Substitutions in a minibinder against a hemerythrin HHE domain protein

The target is the hemerythrin HHE cation binding domain protein from Intrasporangium.

Target sequence: METRVATLHEIRATLHAEHEHLWRLIGAVRHAQGEDRRAELAALLRYLAVHEAAEEVAMHNAWVTDSTRERLDEEREIADVIERLVHAYALRGSVPEPDVPTSTDSDDEFLVILDQLERSLRDHSEAEENEEAPILAAELSPEQLGDLLRLLLMVREMAGDAASPVAGESFATMRLAAQREFKAAQRQVR

Starting binder sequence: MSSRRRRRRRRRRWKFRKLLLNVFEELKDLKKKMDDTDDEEKRKEYLKLMIDKISKILAEVDNAPSDEKNFPDPEKVAAFISALVKYLLS

In silico complex, binder last:
Amino acid sequence: METRVATLHEIRATLHAEHEHLWRLIGAVRHAQGEDRRAELAALLRYLAVHEAAEEVAMHNAWVTDSTRERLDEEREIADVIERLVHAYALRGSVPEPDVPTSTDSDDEFLVILDQLERSLRDHSEAEENEEAPILAAELSPEQLGDLLRLLLMVREMAGDAASPVAGESFATMRLAAQREFKAAQRQVR
Amino acid sequence: MSSRRRRRRRRRRWKFRKLLLNVFEELKDLKKKMDDTDDEEKRKEYLKLMIDKISKILAEVDNAPSDEKNFPDPEKVAAFISALVKYLLS
């Protein structure tokens, strides 16, 4: 009986489904314009932040290996790309003048950075599914591996189909918003 | 990094994961109880208990040893807490 193999399969399936949703969100950003693009970008960033937080807690720091350290370095690099993406989007925030082409340097820069983000995320996701998860399945105890899966599923349950965007433009802005939401909930119980 | 420090980091990280799983299960139970009652005083009490449970997660992040301040990343924990609060208030 290979309970370890079945758990690994479910971990990889969970990650894969979340990564497939991530690609759909990136596509939505790429094809949207104007205020729709702002909404889709906010939805992407919120989903990615929750997704990466779950992976970091459940997987990337579960075992100190070269593979898990590489994943954390990749996330740091991805965070830098996200900051550049948000900055490039903000530079597009003004309505273009009538005699300025809609595909200006700022539009091209945003899409180039978005393509870079997608490439980085795809490489990162493939490493999680095909390298990191198998290594953890081989090295963790059955209890630890089961806890890893339960944590991933917990995040999926909490996130649900919450595609409703929050007007956050960076991870730092989202962090402040989250703290304010928590403090507001604390005030409600006084 | 010494093998003793590596074992300590590993043990703390698994305890943190256990904390998250336990808190989440307790929050699911409290949310069910809150959804099942019309008594506003009971609903307020359940919400207070939920917030106390979430506060344990924040305390653990704030009390991280200096060589573990990036685990978990405070910004990602904040995003996680935001998602959790939305779930509880939905």
């Amino acid at each position: 009986m290979e309970t370890r193999v079945a758990t690994l399969h479910e971990i990889r399936a969970t990650l894969h489904a979340e990564h497939e949703h991530l690609w759909r969100l990136i596509g939505a950003v790429r094809h949207a314009q104007g205020e729709d693009r702002r909404a889709e970008l906010a939805a992407l960033l919120r989903y990615l932040a929750v997704h990466e937080a779950a992976e970091e807690v459940a997987m990337h720091n579960a075992w100190v290996t070269d593979s898990t350290r590489e994943r954390l370095d990749e996330e740091r690099e991805i965070a830098d790309v996200i900051e550049r993406l948000v900055h490039a989007y903000a530079l597009r925030g003004s309505v273009p003048e009538p005699d300025v082409p809609t595909s200006t340097d700022s539009d091209d820069e945003f899409l180039v950075i978005l393509d870079q983000l997608e490439r980085s995320l795809r490489d990162h996701s493939e490493a999680e599914e095909n390298e990191e998860a198998p290594i953890l399945a081989a090295e963790l105890s059955p209890e630890q591996l089961g806890d890893l899966l339960r944590l991933l599923l917990m995040v999926r349950e909490m996130a649900g189909d919450a595609a409703s965007p929050v007007a956050g433009e960076s991870f730092a802005t989202m962090r402040l918003a989250a703290q304010r939401e928590f403090k507001a909930a604390q005030r409600q119980v006084r | 990094m010494s093998s003793r420090r590596r074992r300590r980091r590993r043990r703390r990280r698994w305890k943190f994961r256990k904390l998250l799983l336990n808190v989440f299960e307790e929050l699911k139970d409290l949310k069910k109880k809150m959804d099942d009652t019309d008594d506003e005083e009971k609903r307020k009490e359940y919400l207070k208990l939920m917030i106390d449970k979430i506060s344990k997660i924040l305390a653990e992040v704030d009390n991280a040893p200096s060589d573990e301040k990036n685990f978990p990343d405070p910004e990602k924990v904040a995003a996680f807490i935001s998602a959790l609060v939305k779930y509880l208030l939905s």

Every structure and binding outcome here comes from computation, and none has been measured.

Mutant 1. Phe71, in a binder loop, rests against the target's Asn61. How does p.Phe71Leu compare with the starting design? Prediction: The mutant is predicted to bind worse and is discarded. It cannot be placed reliably on the target, so its contacts are unknown. The broad ring may support the loop in a way leucine cannot.

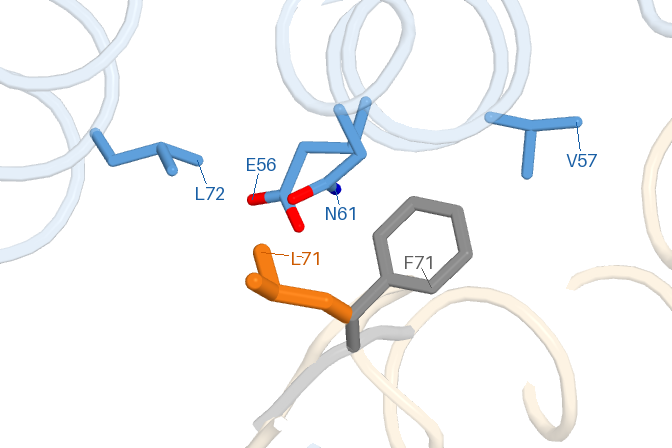
The p.Phe71Leu site near target Glu56, Val57 and Asn61, with the old side chain gray, the new one orange and target residues blue. Dashes in these pictures mark polar contacts in a single prediction; the text counts only contacts that most of the models share.

Mutant 2. In the same loop, Asp73 lies near another negative charge, the target's Glu56. What follows from p.Asp73Tyr? Prediction: Predicted binding is far weaker, and the starting design remains the current lead. No dependable bound arrangement emerges. Removing a repulsion looks attractive, but aspartate may help shape the loop, or tyrosine may be too bulky.

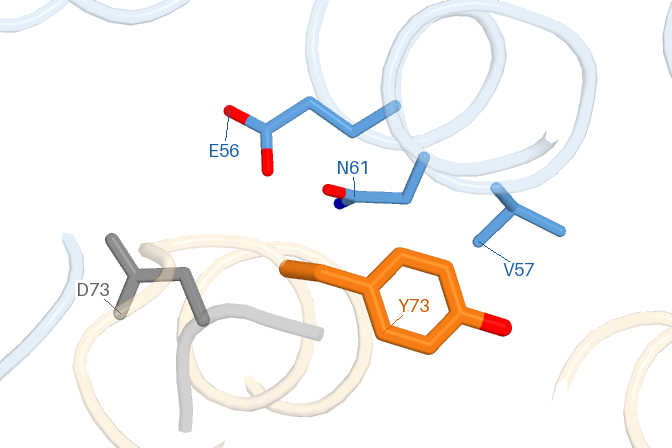
The p.Asp73Tyr site with target Glu56, Val57 and Asn61.

Mutant 3. Ala83, on binder helix 3, touches the target's Val50. What does p.Ala83Val do? Prediction: This mutant is predicted to bind far better and becomes the current lead. Val83 keeps Val50 and reaches the target's Met158 and Ala159, probably filling hydrophobic space that alanine left empty. Nearby contacts also shift: binder Phe24 gains target Leu151 and Val155, while binder Phe80 gives up Met154 and Met158.

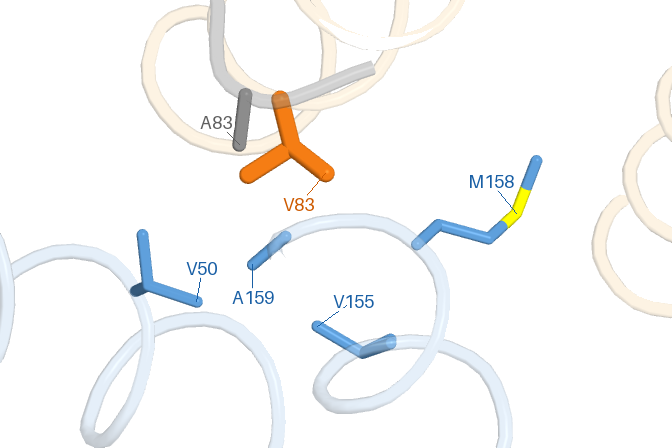
The p.Ala83Val site with target Val50, Val155, Met158 and Ala159.

Mutant 4. Phe24, on binder helix 1, lies across the target's Leu151, Met154, Val155 and Met158. How does p.Phe24Leu fare? Prediction: It is predicted to bind worse than the current lead and is dropped. Leucine retains the methionines but loses Leu151 and Val155. With the neighboring binder residues unchanged, the smaller side chain seems to leave this hydrophobic patch underfilled.

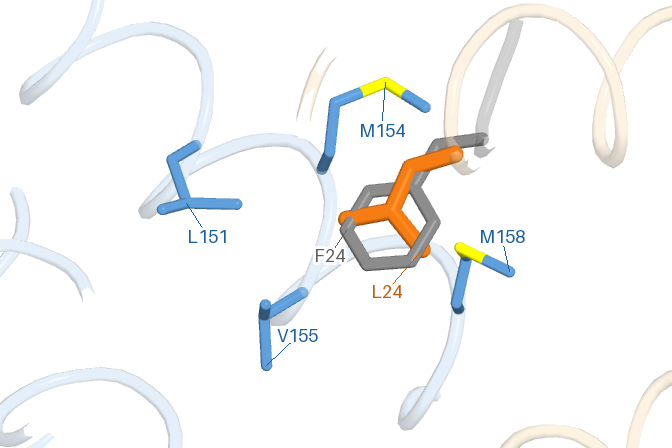
The p.Phe24Leu site with target Leu151, Met154, Val155 and Met158.

Mutant 5. On binder helix 1, Leu21 meets the target's Asp147, Arg150 and Leu151, and Leu27 meets Met158. Leu58, on helix 2, touches target Phe182. What happens with p.Leu21Phe, p.Leu27Phe and p.Leu58Lys together? Prediction: The combination is predicted to be severely damaging, so the current lead stands. The modelled complex is too uncertain to interpret. The added rings could crowd the helices, but no single substitution can be blamed.

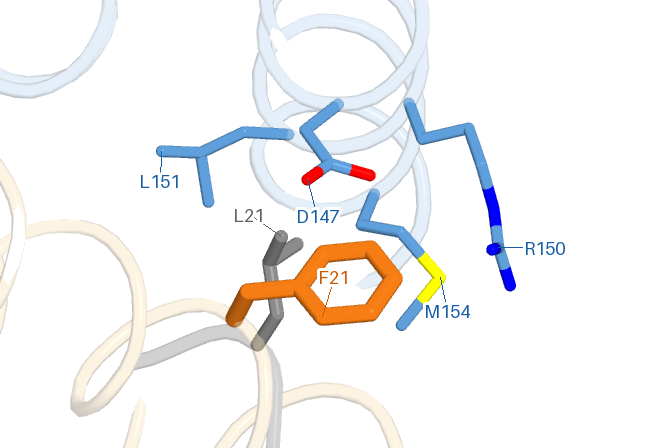
The p.Leu21Phe site with target Asp147, Arg150, Leu151 and Met154.

Mutant 6. Phe80, on binder helix 3, sits among the target's Ala53, Ala54, Val57 and Val155. What is the effect of p.Phe80Tyr? Prediction: Predicted binding is much weaker, with no trustworthy placement of the binder, and the mutant is set aside. Tyrosine adds only a hydroxyl, but these nonpolar side chains offer it no hydrogen-bond partner and probably little room.

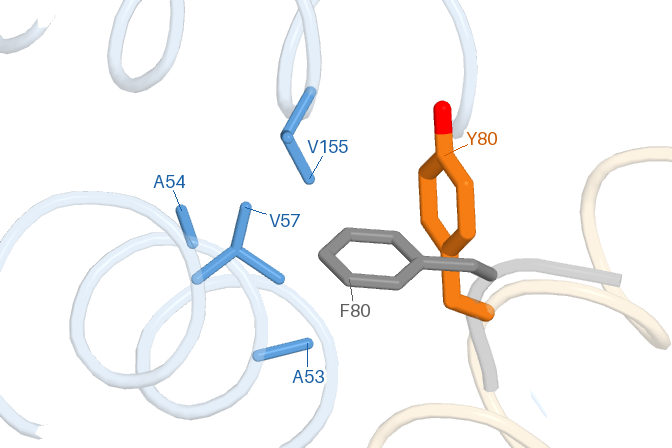
The p.Phe80Tyr site with target Ala53, Ala54, Val57 and Val155.

Mutant 7. Lys44, on binder helix 2, only grazes the target's Val189. Does p.Lys44Arg change anything? Prediction: It is predicted to be tolerated, without displacing the current lead. Arginine makes fuller contact with Val189, but exchanging long, positive side chains near the target's chain end appears to matter little.

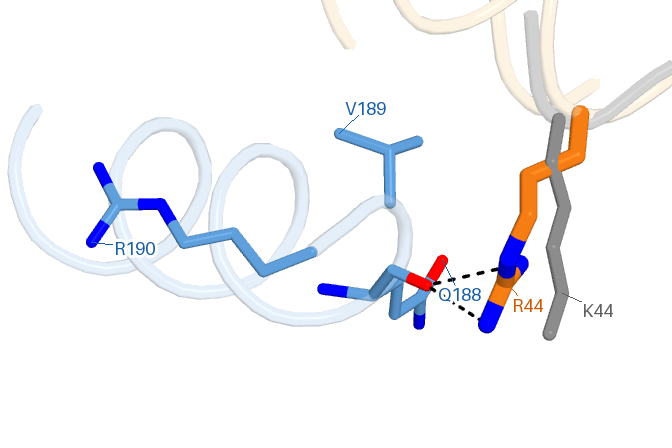
The p.Lys44Arg site with target Gln188, Val189 and Arg190.

Mutant 8. One helical turn along, binder Lys48 also touches target Val189. What about p.Lys48Arg? Prediction: Predicted binding is about the same, and lysine stays. Arginine preserves both the charge and the Val189 contact, which probably explains the similar result.

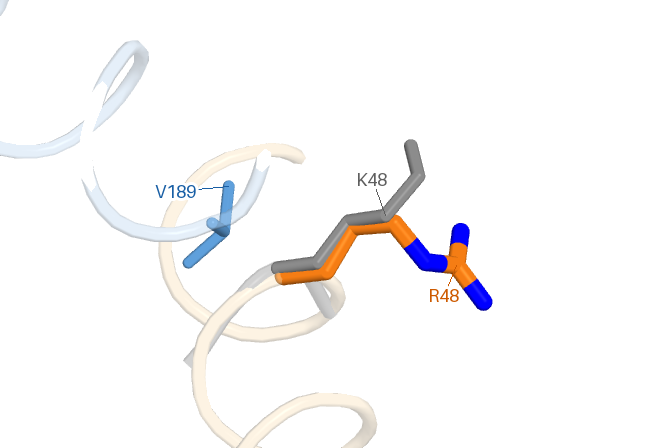
The p.Lys48Arg site with target Val189.

Mutant 9. Lys86, on binder helix 3, forms a salt bridge with the target's Glu181 but also lies against the like-charged Arg46. How does p.Lys86Tyr compare? Prediction: The mutant is predicted to bind worse and is not kept. Tyrosine touches target Pro165 and Glu181 but cannot form the salt bridge, and binder Arg13 loses a hydrogen bond to target Asn61. The charge pairing may be worth more than relief from Arg46.

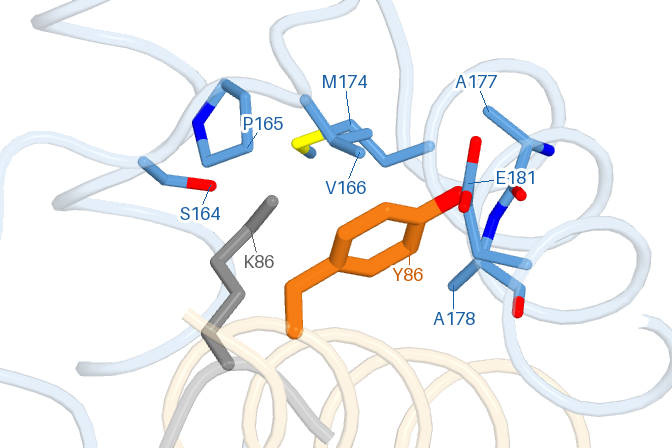
The p.Lys86Tyr site with target Pro165, Met174, Ala178 and Glu181.

Mutant 10. Ala79, on binder helix 3, contacts the target's Ala49. What comes of p.Ala79Val? Prediction: The substitution is predicted to be advantageous and joins Val83 in the current lead. Valine keeps Ala49 and adds target Val50 and Ala53. Its compact branch likely fits the shallow, nonpolar surface these small residues create.

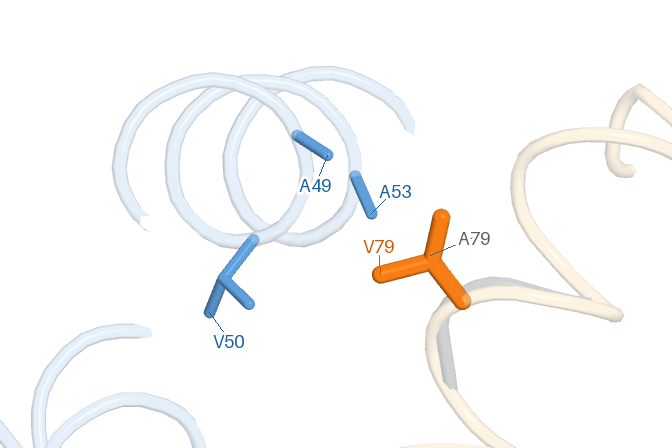
The p.Ala79Val site with target Ala49, Val50 and Ala53.

Mutant 11. Binder Trp14 touches the target's Gln144, Leu21 meets Asp147, Arg150 and Leu151, and Val79 covers Ala49, Val50 and Ala53. How do p.Trp14Gln, p.Leu21Ile and p.Val79Trp fare together? Prediction: The mutant is predicted to bind far worse, leaving the current lead in place. Gln14 hydrogen-bonds to target Asp147, Ile21 loses Arg150, and Trp79 trades Ala53 for Phe171 and Met174. Binder Phe16 and Arg17 also lose interactions with target Val57. The large ring at position 79 might shift the binder, although either helix 1 substitution could be responsible.

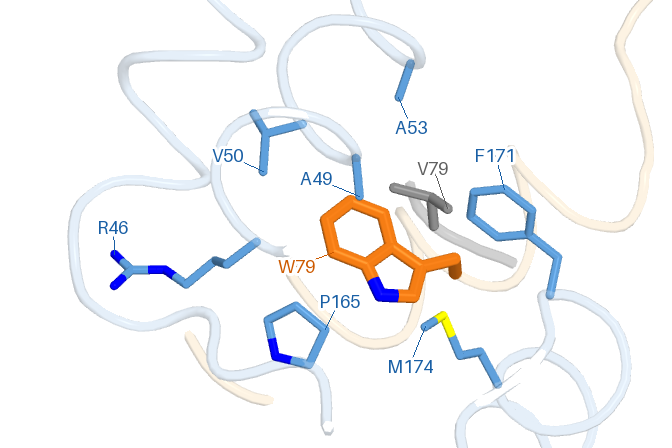
The p.Val79Trp site with target Ala49, Val50, Ala53, Phe171 and Met174.

Mutant 12. Binder Phe80 still faces the target's Ala53, Ala54, Val57 and Val155. What does p.Phe80Met do? Prediction: Predicted binding is essentially unchanged, and the substitution is not carried forward. Methionine retains all of these neighbors except Ala54. Together with the tyrosine result, this suggests that the site needs a nonpolar side chain that fits, whether aromatic or not.

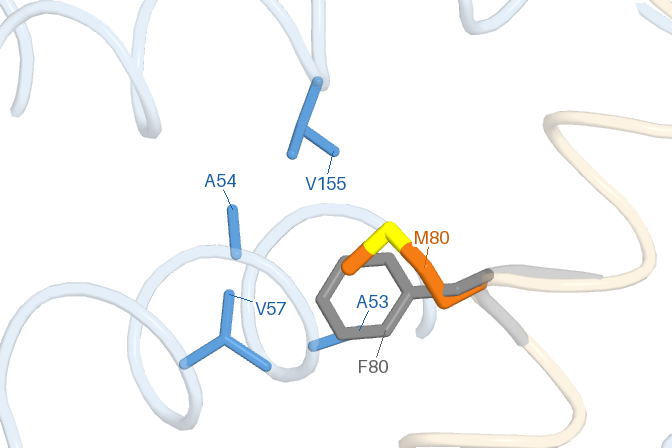
The p.Phe80Met site with target Ala53, Ala54, Val57 and Val155.

Mutant 13. On binder helix 1, Arg10 touches the target's Trp63, while Arg17 contacts Ala62 and Leu151 and hydrogen-bonds to the Val57 backbone. Binder Phe80 occupies the site just described. What follows from p.Arg10Gln, p.Arg17Phe and p.Phe80Leu? Prediction: This mutant is predicted to bind better, and all three substitutions enter the current lead. Gln10 keeps Trp63 and adds contact with target Val64, including a hydrogen bond to its backbone. Phe17 gives up arginine's hydrogen bond but settles among target Ala58, Ala62, Asp147, Leu148 and Leu151. Leu80 makes the same contacts as methionine did. A ring plausibly suits the largely hydrophobic pocket around position 17 better than a charge, but no substitution here is tested alone.

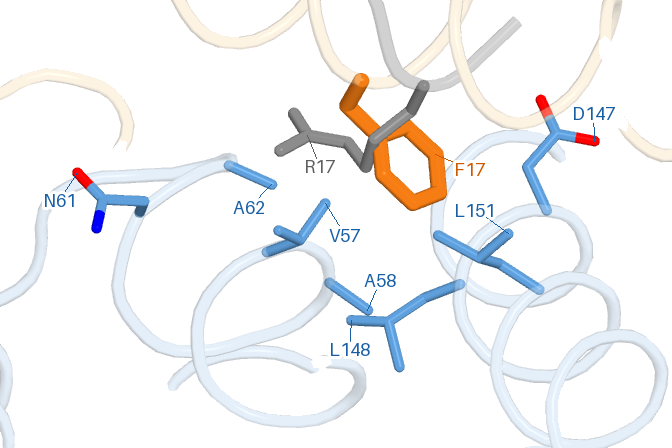
The p.Arg17Phe site with target Val57, Ala58, Ala62, Asp147, Leu148 and Leu151.

Mutant 14. On binder helix 1, Leu20 touches the target's Val57, and Lys28 lies against Met154 while forming a salt bridge with Glu157. Tyr87, on helix 3, meets target Met158. What results from p.Leu20Val, p.Lys28Phe and p.Tyr87Phe? Prediction: The set is predicted to be tolerated, and the current lead is retained. Val20 adds target Leu151, Phe28 exchanges the salt bridge for contact with Met158, and Phe87 keeps Met158. Extra hydrophobic contact may roughly balance the lost charge pair.

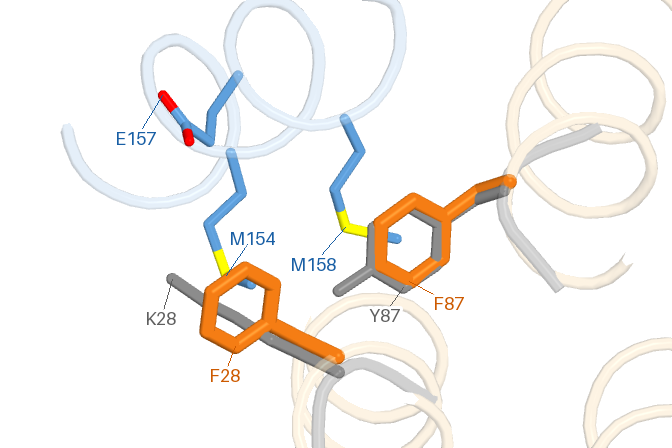
The p.Lys28Phe and p.Tyr87Phe sites with target Met154, Glu157 and Met158.

Mutant 15. Binder Leu27 just brushes the target's Met158, Leu58 touches Phe182, and Asn70, in a loop, has no consistent target partner. How do p.Leu27Ile, p.Leu58Lys and p.Asn70Gly compare? Prediction: Predicted binding stays about level, and none is adopted. Ile27 remains marginal, Lys58 still touches Phe182, perhaps through its hydrocarbon stem, and the Gly70 backbone hydrogen-bonds to target Asn61. Lys58 can evidently be accommodated, which casts suspicion on the phenylalanines in mutant 5, though the backgrounds differ.

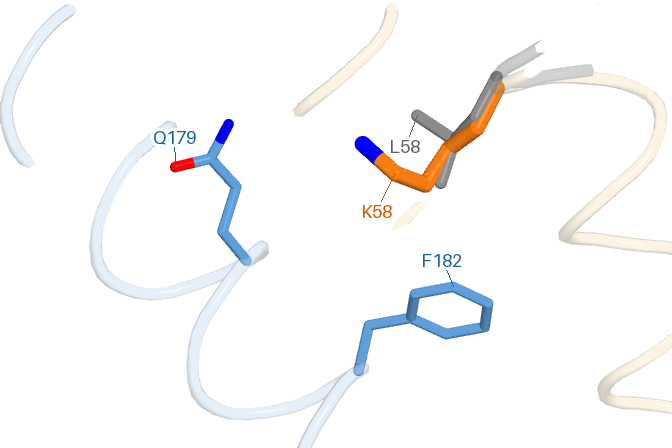
The p.Leu58Lys site with target Gln179 and Phe182.

Mutant 16. Binder Leu20 meets the target's Val57, Phe24 spans Leu151, Met154, Val155 and Met158, and Lys28 touches Met154 and pairs with Glu157. What happens with p.Leu20Val, p.Phe24Leu and p.Lys28Phe? Prediction: The mutant is predicted to bind about as well as the current lead, which it does not replace. Leu24 again loses Leu151 and Val155, but Val20 picks up Leu151, and Phe28 rests on Met154 without the salt bridge. These neighbors, or the substitutions adopted since mutant 4, may offset the loss of the ring at position 24.

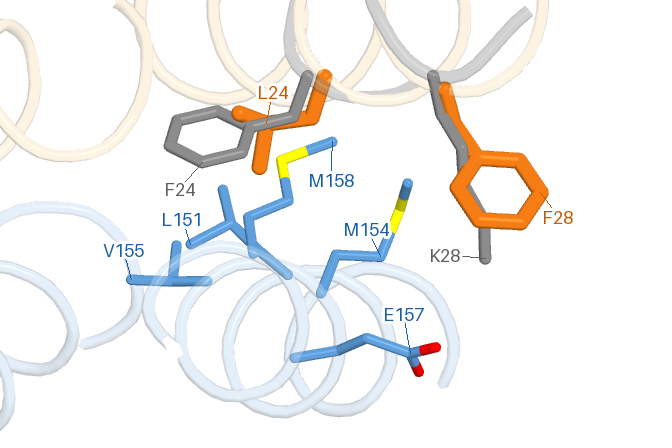
The p.Phe24Leu and p.Lys28Phe sites with target Leu151, Met154, Val155, Glu157 and Met158.

Mutant 17. Binder Tyr87 lies against the target's Met158. What does p.Tyr87Phe do alone? Prediction: It is predicted to be neutral, and tyrosine stays. Phenylalanine preserves the Met158 contact, so the hydroxyl appears dispensable.

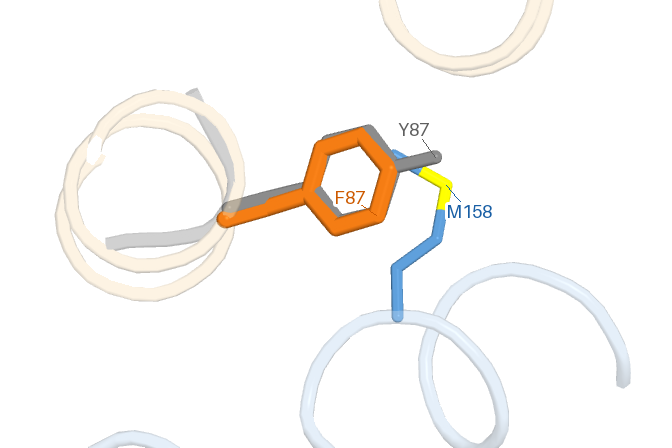
The p.Tyr87Phe site with target Met158.

The best design overall is mutant 13, carrying p.Arg10Gln, p.Arg17Phe, p.Ala79Val, p.Phe80Leu and p.Ala83Val. It is predicted to bind far better than the starting design, and its interface is modelled with confidence.

Final binder sequence: MSSRRRRRRQRRRWKFFKLLLNVFEELKDLKKKMDDTDDEEKRKEYLKLMIDKISKILAEVDNAPSDEKNFPDPEKVAVLISVLVKYLLS

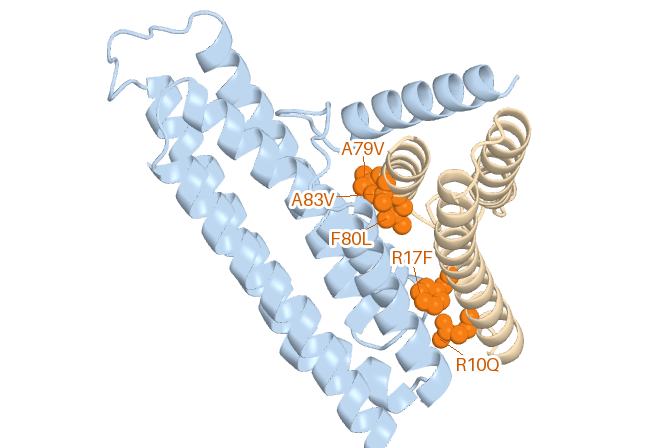
The whole final complex, with the target pale blue, the binder pale orange and side chains that differ from the start as orange spheres.

The predictions favor a closely fitted hydrophobic interface carried by binder helices 1 and 3. The clearest gains come from valine at binder position 83, against target Val50, Met158 and Ala159, and at position 79, against Ala49, Val50 and Ala53. Position 80 suits phenylalanine, methionine or leucine beside target Val57 and Val155. On helix 1, they favor Phe24 over the target's Leu151 to Met158 patch, although leucine passes in one combination. Phe17 near target Leu148 and Leu151, and Gln10 at the Val64 backbone, are supported only jointly with Leu80.

Around this core, the predictions favor keeping binder Lys86 paired with target Glu181 and retaining loop residues Phe71 and Asp73. Helix 2 covers target Phe182 to Val189, and conservative swaps at its positions 44 and 48 make little difference, as does the swap at position 87 on helix 3. They argue against tyrosine at binder positions 73, 80 and 86 and leucine at 71. Replacing Leu21 or Trp14, or placing a large ring at 27 or 79, also warrants caution, though that evidence comes only from combined substitutions.